# A nanobody on the strands and loop of a pilus chaperone domain

The surface this nanobody covers has two parts: a face of β-strands mixing hydrophobic and charged side chains, and an adjoining loop rich in small and polar residues. It belongs to a Gram-negative pili assembly chaperone domain protein from Sutterella sp. KLE1602.

Target sequence: MTLQKALVAGVLSLLLTASQASSGGFQLDRSRVLFEEGKTSVSFGVSNHYDAPALAKASVMNFDGTPSTAFASSPSIFQIPPKSTSQAQVVLLEQLPQDRESVFWLRVTTILANGNKAEQGNTIEFALAQRIKLFYRPKGLDEKCSGAAEQIRWEPTKTGIKAVNPSKVSMSLVNLKSSAKTFPIKDIVLPLSEKEWKLDVKPRDIVSFSYIDELGNHVEVPLNQK

Starting nanobody: QVQLQESGGGLVQPGGSLRLSCTASESLISFVYMGWYRQISGKERELVARIDFVINSTDYSDSVKGRFTITRDNTKNTVYLQMNSLKRGDTAVYYCNALDLLDDGSRNIWGQGTQVTVSS

Structure prediction before any mutation:
């Protein structure tokens, strides 16, 4: 069974999680795209597990959700035959900052062909939009997610807790854990920035946090406590 | 914003022919299907003919099969409805319709309609 095969792989636990989230019939071949400097494009695949062909539209958004001018998909619109995978590429169009990682969203929206037939009444046709992170990583950044995770500082705020990321790479957080509770955060702390959440937890009560690395692995980081 | 513009409606005698055109303001590349509905006075809007662009198939309502033909010209962003052997019951406002795939969903687009009147 597909889920059990992904679990046996172990290293692909994030891919299994992404596959479970999109296992309804359309599936991206990765949970994120890492675009390293020096490349002109990075390929990605979209699988159609239905018996009917589909139409897909791929686009890149800035981190704030507006359309990006820095990247495009090629092709931006493509068909996916039944029970098959189609490939597209993310193409870099502009120069980006070279002193830190930049974060975008790749969005793929799909719809099945073979809608309503003639003589049928009202039909409802839905497109499925999925998005994954797109990271641009300059050459010569000598930081990895593991190093960034070691540098994260957790600080109290008046209404909750914040993470300070002094590193040059983004930190894709999954959760915090105290001895009593897991706090899902599922958020990104950009390079050289910080982010706050309204959570009822103090830094000294955190026993661990988890993040997602370059390969899509979930990594738990124990915190030393005094 | 994509718009649909119909043309070709008019007055015709029973047994006559008309050709409707519907032109999109943008390329058809993102359209899932495109076609025609009609609204006969006092009735709900009903499907007449449709082209599914992904599977390259056409669908017709039973009332027009054999008499109407839908075609497309991608270079002009246009679909056509050739209506032959027109009957008084074909009198209606004919609306162009398309399903457009967007960055974050899909949207039905409707034209403003063109009147077809079959009368002797």
């Amino acid at each position: 069974m597909t889920l059990q095969k992904a679990l046996v792989a172990g290293v692909l636990s994030l891919l299994l999680t992404a596959s479970q989230a999109s296992s309804g019939g359309f599936q991206l071949d990765r949970s994120r795209v890492l675009f390293e400097e020096g490349k002109t494009s990075v390929s990605f695949g979209v699988s159609n597990h239905y018996d009917a062909p589909a139409l897909a539209k791929a686009s890149v958004m800035n981190f704030d959700g507006t359309p990006s001018t820095a990247f495009a998909s090629s092709p931006s619109i493509f068909q996916i035959p039944p029970k098959s995978t189609s490939q597209a590429q993310v193409v870099l169009l502009e120069q980006l900052p070279q002193d830190r990682e930049s974060v975008f969203w790749l969005r793929v929206t799909t719809i099945l062909a073979n809608g309503n037939k003639a003589e049928q009444g009202n039909t409802i046709e839905f497109a499925l939009a999925q998005r994954i992170k797109l990271f641009y990583r300059p050459k010569g950044l000598d930081e990895k997610c593991s190093g960034a995770a070691e540098q994260i500082r957790w600080e109290p705020t008046k209404t909750g807790i914040k993470a300070v990321n002094p590193s040059k790479v983004s930190m894709s957080l999954v959760n915090l854990k105290s001895s009593a509770k897991t706090f899902p955060i599922k958020d990104i702390v950009l390079p050289l920035s910080e982010k706050e959440w309204k959570l009822d937890v103090k830094p000294r009560d955190i026993v661990s946090f988890s993040y997602i690395d370059e390969l899509g692995n979930h990594v738990e980081v124990p915190l030393n406590q005094k | 914003q994509v718009q649909l513009q119909e043309s070709g409606g008019g007055l015709v005698q029973p047994g006559g022919s008309l050709r409707l055109s519907c032109t999109a303001s943008e390329s058809l590349i993102s359209f899932v299907y495109m076609g025609w509905y009609r609204q006969i006075s006092g009735k709900e809007r009903e499907l007449v003919a449709r082209i599914d662009f992904v599977i390259n198939s056409t669908d017709y309502s039973d009332s027009v099969k054999g008499r109407f033909t839908i075609t497309r010209d991608n270079t002009k962003n246009t679909v056509y409805l050739q209506m032959n052997s027109l009957k008084r019951g074909d009198t209606a406002v004919y609306y162009c319709n398309a399903l457009d795939l967007l960055d974050d969903g899909s949207r039905n687009i409707w034209g403003q309609g063109t009147q077809v009147t079959v009368s002797s």

Every structure and binding effect described here is computed, not measured. Numbering runs sequentially along each chain rather than following an antibody scheme. Mutations are always in the nanobody, and each candidate is compared with the baseline, the best design so far.

## CDR3 and the strand face

What does Ile29Val/Arg50Val/Leu101His do? It is predicted to impair binding severely, leaving no reliable pose. In the baseline, Ile29 rests on the target's Ile77, Arg50 grazes its loop, and Leu101 nestles among its Leu55, Ala56, Lys57 and Ile111. A polar histidine may suit that largely hydrophobic patch poorly, but the three mutations cannot be separated.

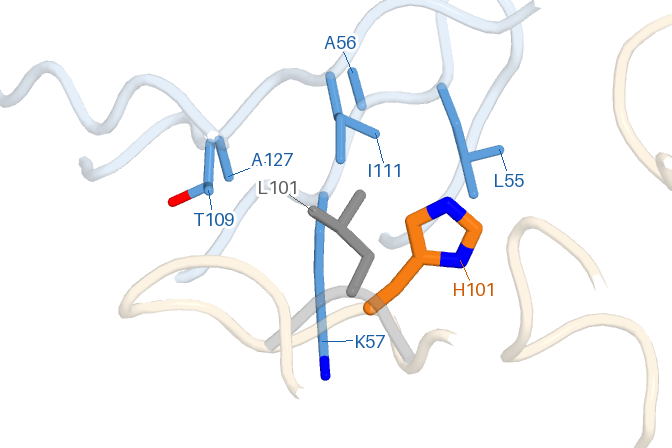
Leu101His laid onto the baseline pose near target Leu55, Ala56, Lys57 and Ile111, with the old side chain gray, the new one orange and target residues blue. Only one of the repeated predictions is pictured each time, with dashes for its possible hydrogen bonds; the description keeps to bonds found in a majority of the models.

How does Ser106Thr fare? It is predicted to improve binding and becomes the baseline. Serine brushes the target's Ile111, Glu125 and Ala127, while threonine brushes only Ile111 and Ala127. The added methyl may suit these nonpolar neighbors, though such light contacts explain little.

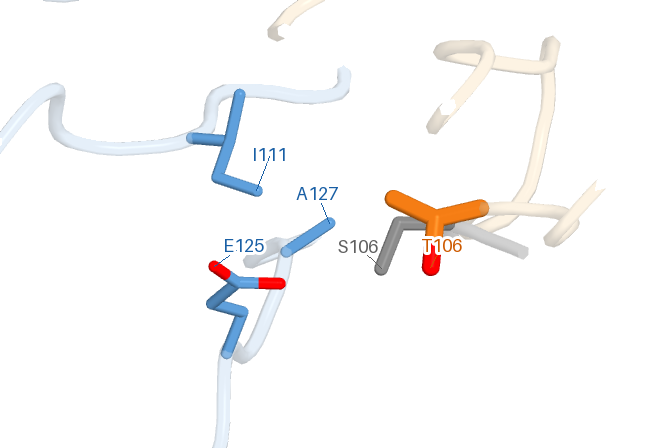
Ser106Thr beside target Ile111, Glu125 and Ala127.

## CDR2 at the start of the loop

What happens with Asp52Asn? The model predicts impaired binding. This CDR2 aspartate only skims the target's Ala113. Asparagine keeps roughly the same shape, drops the charge and adds a faint contact with Gly115.

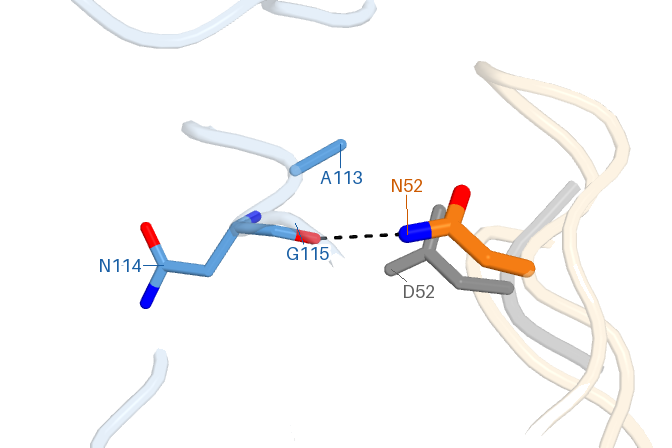
Asp52Asn near target Ala113, Asn114 and Gly115.

And Asp52Lys? It too is predicted to impair binding, although the lysine reaches the target's Ala113, Asn114 and Gly115. Both replacements remove a negative charge, so the carboxylate may matter, perhaps by organizing CDR2. The target contacts offer no explanation.

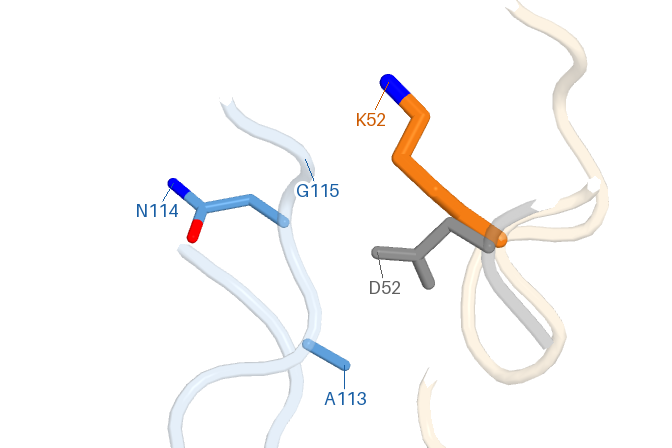
Asp52Lys near target Ala113, Asn114 and Gly115.

## Polar positions across the interface

What comes of Tyr33Arg/Leu101Ile/Asp104Trp? Predicted binding is greatly impaired, and the model cannot place the nanobody with confidence. In the baseline, Tyr33 hydrogen-bonds to the target's Glu125, Leu101 sits by its Leu55 and Ile111, and Asp104 leans on its Arg107. Losing the hydrogen bond, shifting leucine's branch point or putting a bulky ring in place of an acid could each contribute.

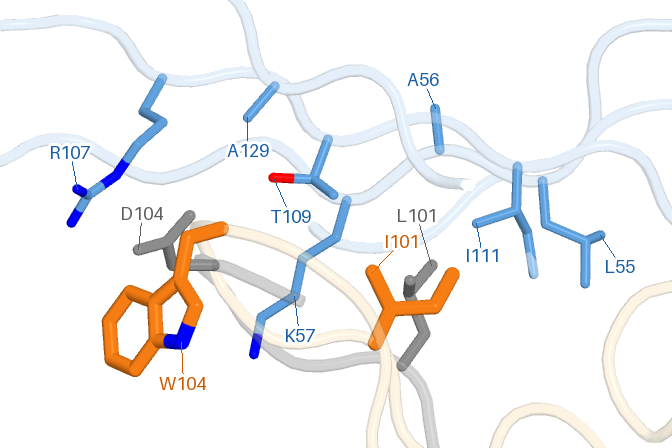
Leu101Ile and Asp104Trp with target Leu55, Lys57, Arg107 and Ile111.

Does Asp59Tyr make a difference? Predicted binding is essentially unchanged, so the baseline stays. Both side chains lie against Ala118 in the target's loop, which suggests that this contact needs neither a charge nor a ring.

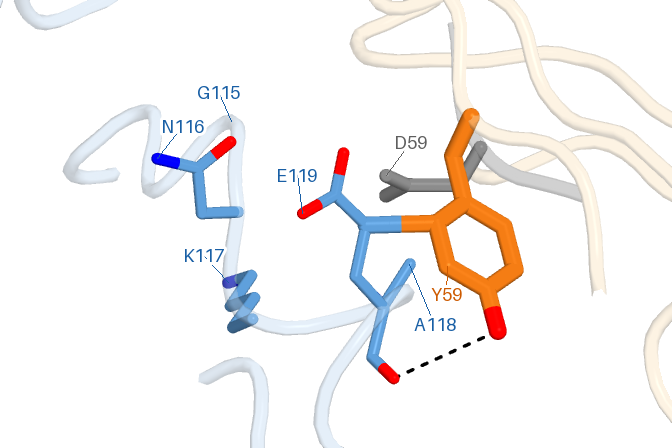
Asp59Tyr beside the target loop from Gly115 to Glu119.

What about Asp103Glu? Binding is predicted to stay about the same, and aspartate is kept. Both acids form a salt bridge with the target's Lys57 and a backbone hydrogen bond to its Thr109. Glutamate adds packing on Lys57 and Ser59 and a backbone hydrogen bond to Arg107, without evident benefit. Either length seems able to deliver the charge.

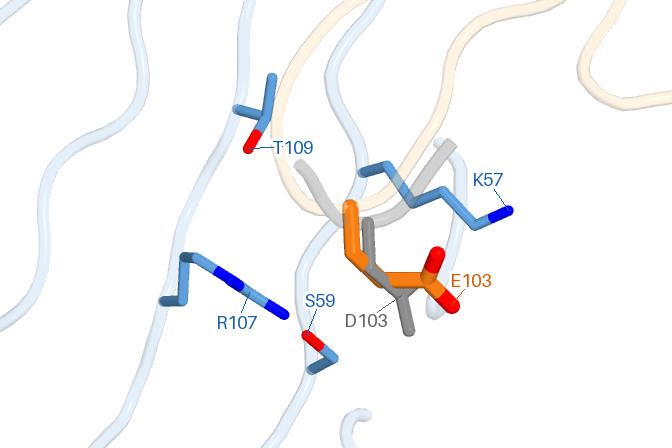
Asp103Glu with target Lys57, Ser59, Arg107 and Thr109.

## The two ends of the loop

Where does Ile55Arg lead? It is predicted to improve binding and is carried forward. Isoleucine packs only on the target's Pro53. Arginine keeps that contact, extends to Ala113 and hydrogen-bonds to its backbone. A long side chain with a polar tip plausibly suits a spot where a nonpolar ring sits near exposed backbone.

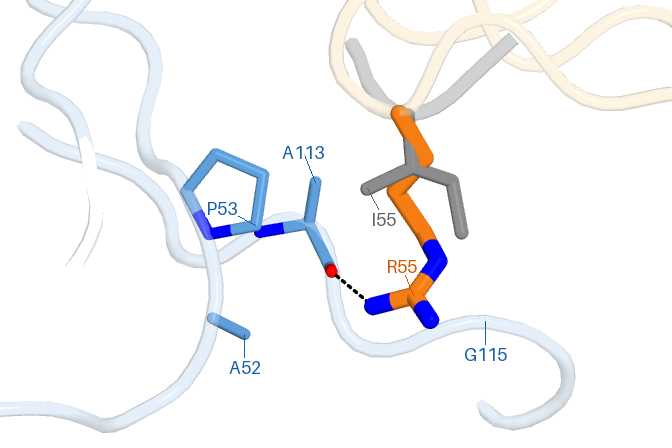
Ile55Arg with target Pro53, Ala113 and Gly115.

What is the effect of Asn56Gly/Asp100His/Thr106Ala? The trio is predicted to improve binding, and all three join the baseline. Positions 56 and 100 make no lasting target contact before or after. Where Thr106 made only glancing contacts, Ala106 packs on the target's Glu125, and their backbones form a hydrogen bond. The nanobody's Val32 also gains packing on Leu55 and Ala113, and its Tyr37 bonds to the backbone of Ala118. Alanine may let CDR3 settle closer, but no single mutation can take the credit.

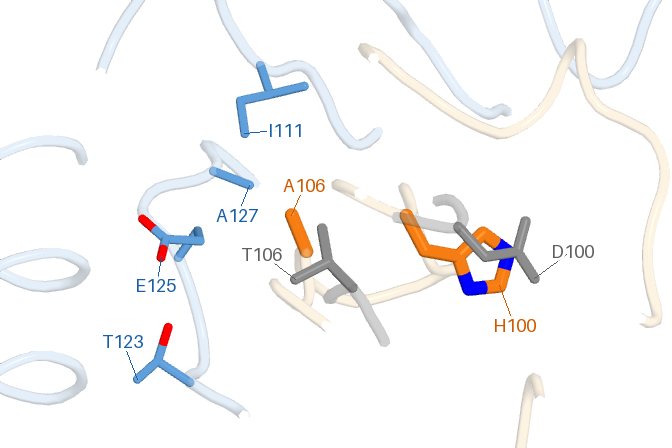
Thr106Ala and Asp100His with target Ile111, Thr123, Glu125 and Ala127.

How does Phe31Ile/Gly56Asn/Ser57Thr compare? Predicted binding holds about level, and the baseline stands. Either residue at 31 just grazes the target's Leu55, while 56 and 57 stay clear of the target. Elsewhere, the nanobody's Tyr37 and Leu47 gain loop contacts as Arg45 and Asn108 lose some, and Ala106 loses its backbone hydrogen bond. These shifts may offset one another.

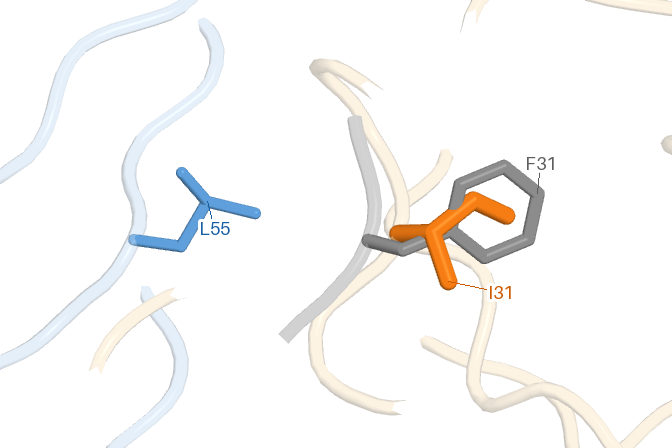
Phe31Ile beside target Leu55.

## Around the target's Leu55 and Ile111

What follows from Val32Phe/Leu101Phe/Ala106Val? The set is predicted to impair binding sharply, with no dependable pose. All three baseline residues lie directly against the target: Val32 on Leu55 and Ala113, Leu101 on the strands, and Ala106 on Glu125. Enlarging them together probably crowds the interface.

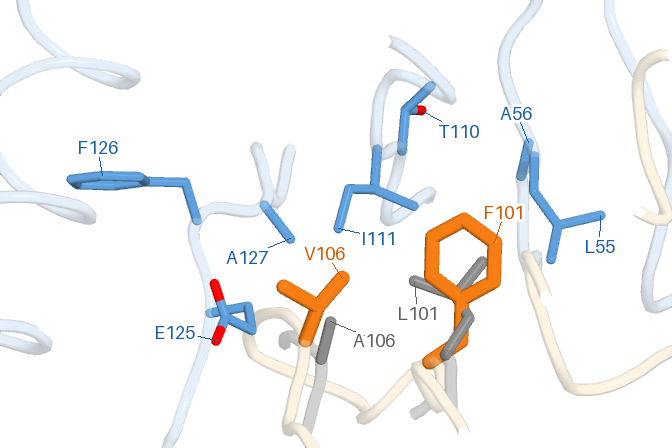
Leu101Phe and Ala106Val laid onto the baseline pose near target Leu55, Ile111, Glu125 and Ala127.

And Ala106Leu on its own? It is predicted to impair binding. Leucine spreads over the target's Ile111, Glu125, Phe126 and Ala127, but the backbone hydrogen bond disappears, and the nanobody's Val32 loses its packing on Leu55 and Ala113. The larger side chain may buy local contact by disturbing the fit elsewhere.

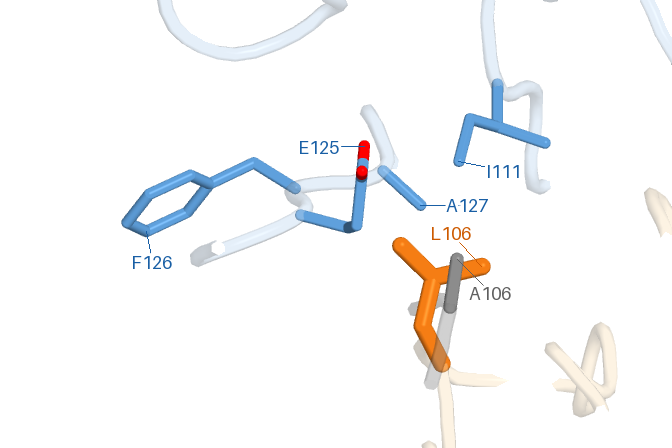
Ala106Leu with target Ile111, Glu125, Phe126 and Ala127.

How does Val54Gln/Arg55Tyr/Gly105Asn turn out? The model predicts heavily impaired binding and finds no convincing pose. In the baseline, Val54 tucks against the target's Pro53, Ala54, Leu55, Gln79 and Ala113, Arg55 lies on Pro53 and Ala113, and Gly105 skims Thr109 and Ala127. A longer, polar glutamine in valine's niche is a plausible cause, though either other mutation could matter.

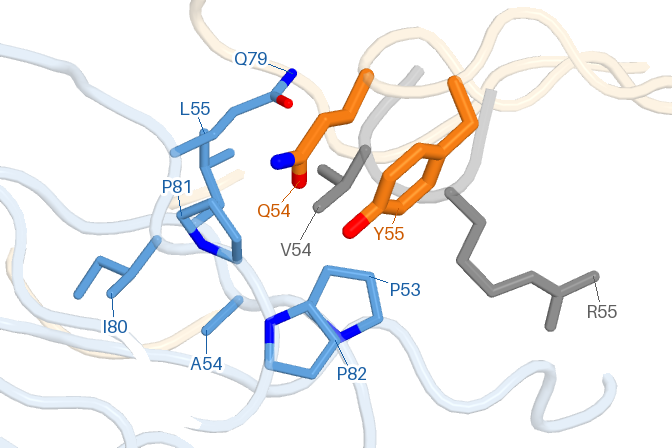
Val54Gln and Arg55Tyr laid onto the baseline pose near target Pro53, Ala54, Leu55 and Gln79.

Does Gly56Ser matter? Predicted binding hardly moves, and glycine stays. Neither residue has a persistent target contact, and the loss of some loop packing by the nanobody's Arg45 and Trp110 carries no apparent cost. Glycine's flexibility seems dispensable here.

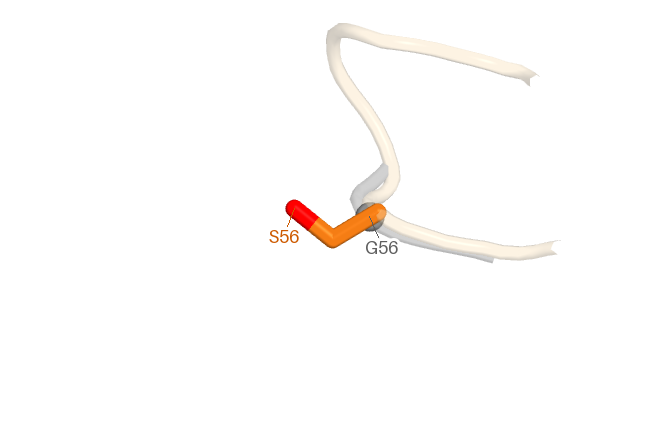
Gly56Ser, with no target residue close enough to be drawn.

What does Phe31Tyr/Asp52Asn/Ala106Pro bring? The combination is predicted to impair binding. Positions 31 and 52 keep their faint contacts with the target's Leu55 and Ala113. Proline, which has no backbone NH, packs on Ile111 and Ala127 but loses alanine's hydrogen bond with Glu125. Asp52Asn was already unfavorable alone, so proline's share is uncertain.

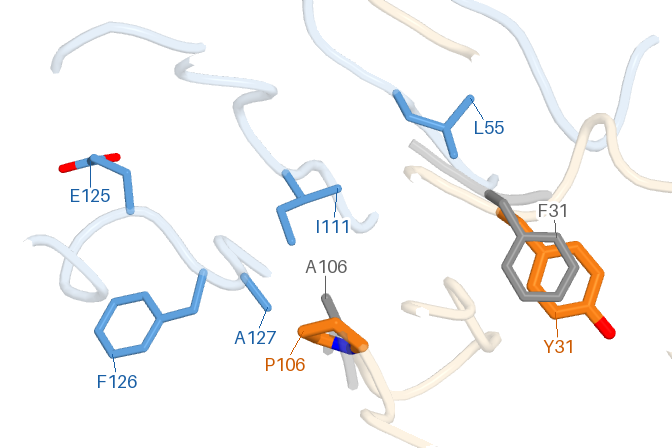
Ala106Pro and Phe31Tyr with target Leu55, Ile111, Glu125 and Ala127.

What happens with Val32Tyr? Binding is predicted to be impaired. Tyrosine extends valine's packing on the target's Leu55 and Ala113 to Ala54, Ile111 and Leu112, and hydrogen-bonds to the backbone of Pro53. However, the nanobody's Val54 and Arg55 lose contact with Ala113, and its Arg50 loses a hydrogen bond to Asn116. The ring seems to push CDR2 away from the loop.

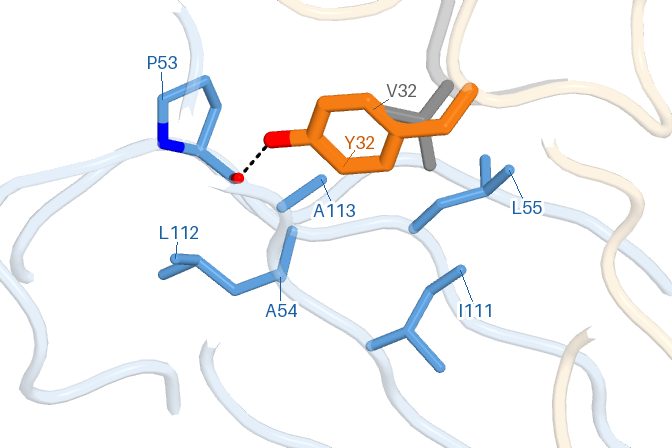
Val32Tyr with target Pro53, Ala54, Leu55, Ile111, Leu112 and Ala113.

## The whole interface

The best design differs from the start by Ile55Arg/Asn56Gly/Asp100His/Ser106Ala. It is predicted to bind far better, with a confidently modelled interface.

Final nanobody: QVQLQESGGGLVQPGGSLRLSCTASESLISFVYMGWYRQISGKERELVARIDFVRGSTDYSDSVKGRFTITRDNTKNTVYLQMNSLKRGDTAVYYCNALHLLDDGARNIWGQGTQVTVSS

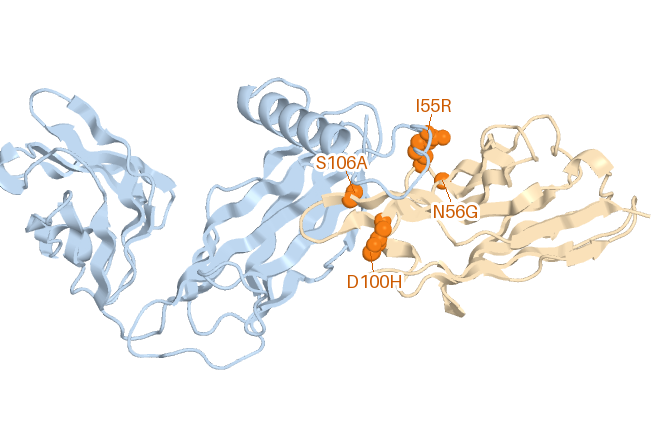
The final complex, with the target pale blue, the nanobody pale orange and side chains that differ from the start as orange spheres.

The predictions favor compact aliphatic side chains on the target's Leu55, Ile111 and Ala113 patch, supplied by the nanobody's Val32, Val54 and Leu101. Every candidate that changes 54 or 101 loses its pose, though neither position is tested alone. An acid at 103 pairs with the target's Lys57, and a small residue at 106 appears to let the backbone approach Glu125.

In CDR2, the predictions favor aspartate at 52 and arginine at 55, which packs on the target's Pro53 and Ala113, although its hydrogen bond is absent from the final model. The nanobody's Tyr37, Arg50, Asn108 and Trp110 hold the loop through hydrogen bonds to its backbone, while positions 56 and 59 tolerate the changes tried.

The modelled outcomes argue against bulk at 32 or 106 and against removing the charge at 52. On this surface, a side chain that adds contacts of its own can still impair predicted binding when its neighbors lose theirs.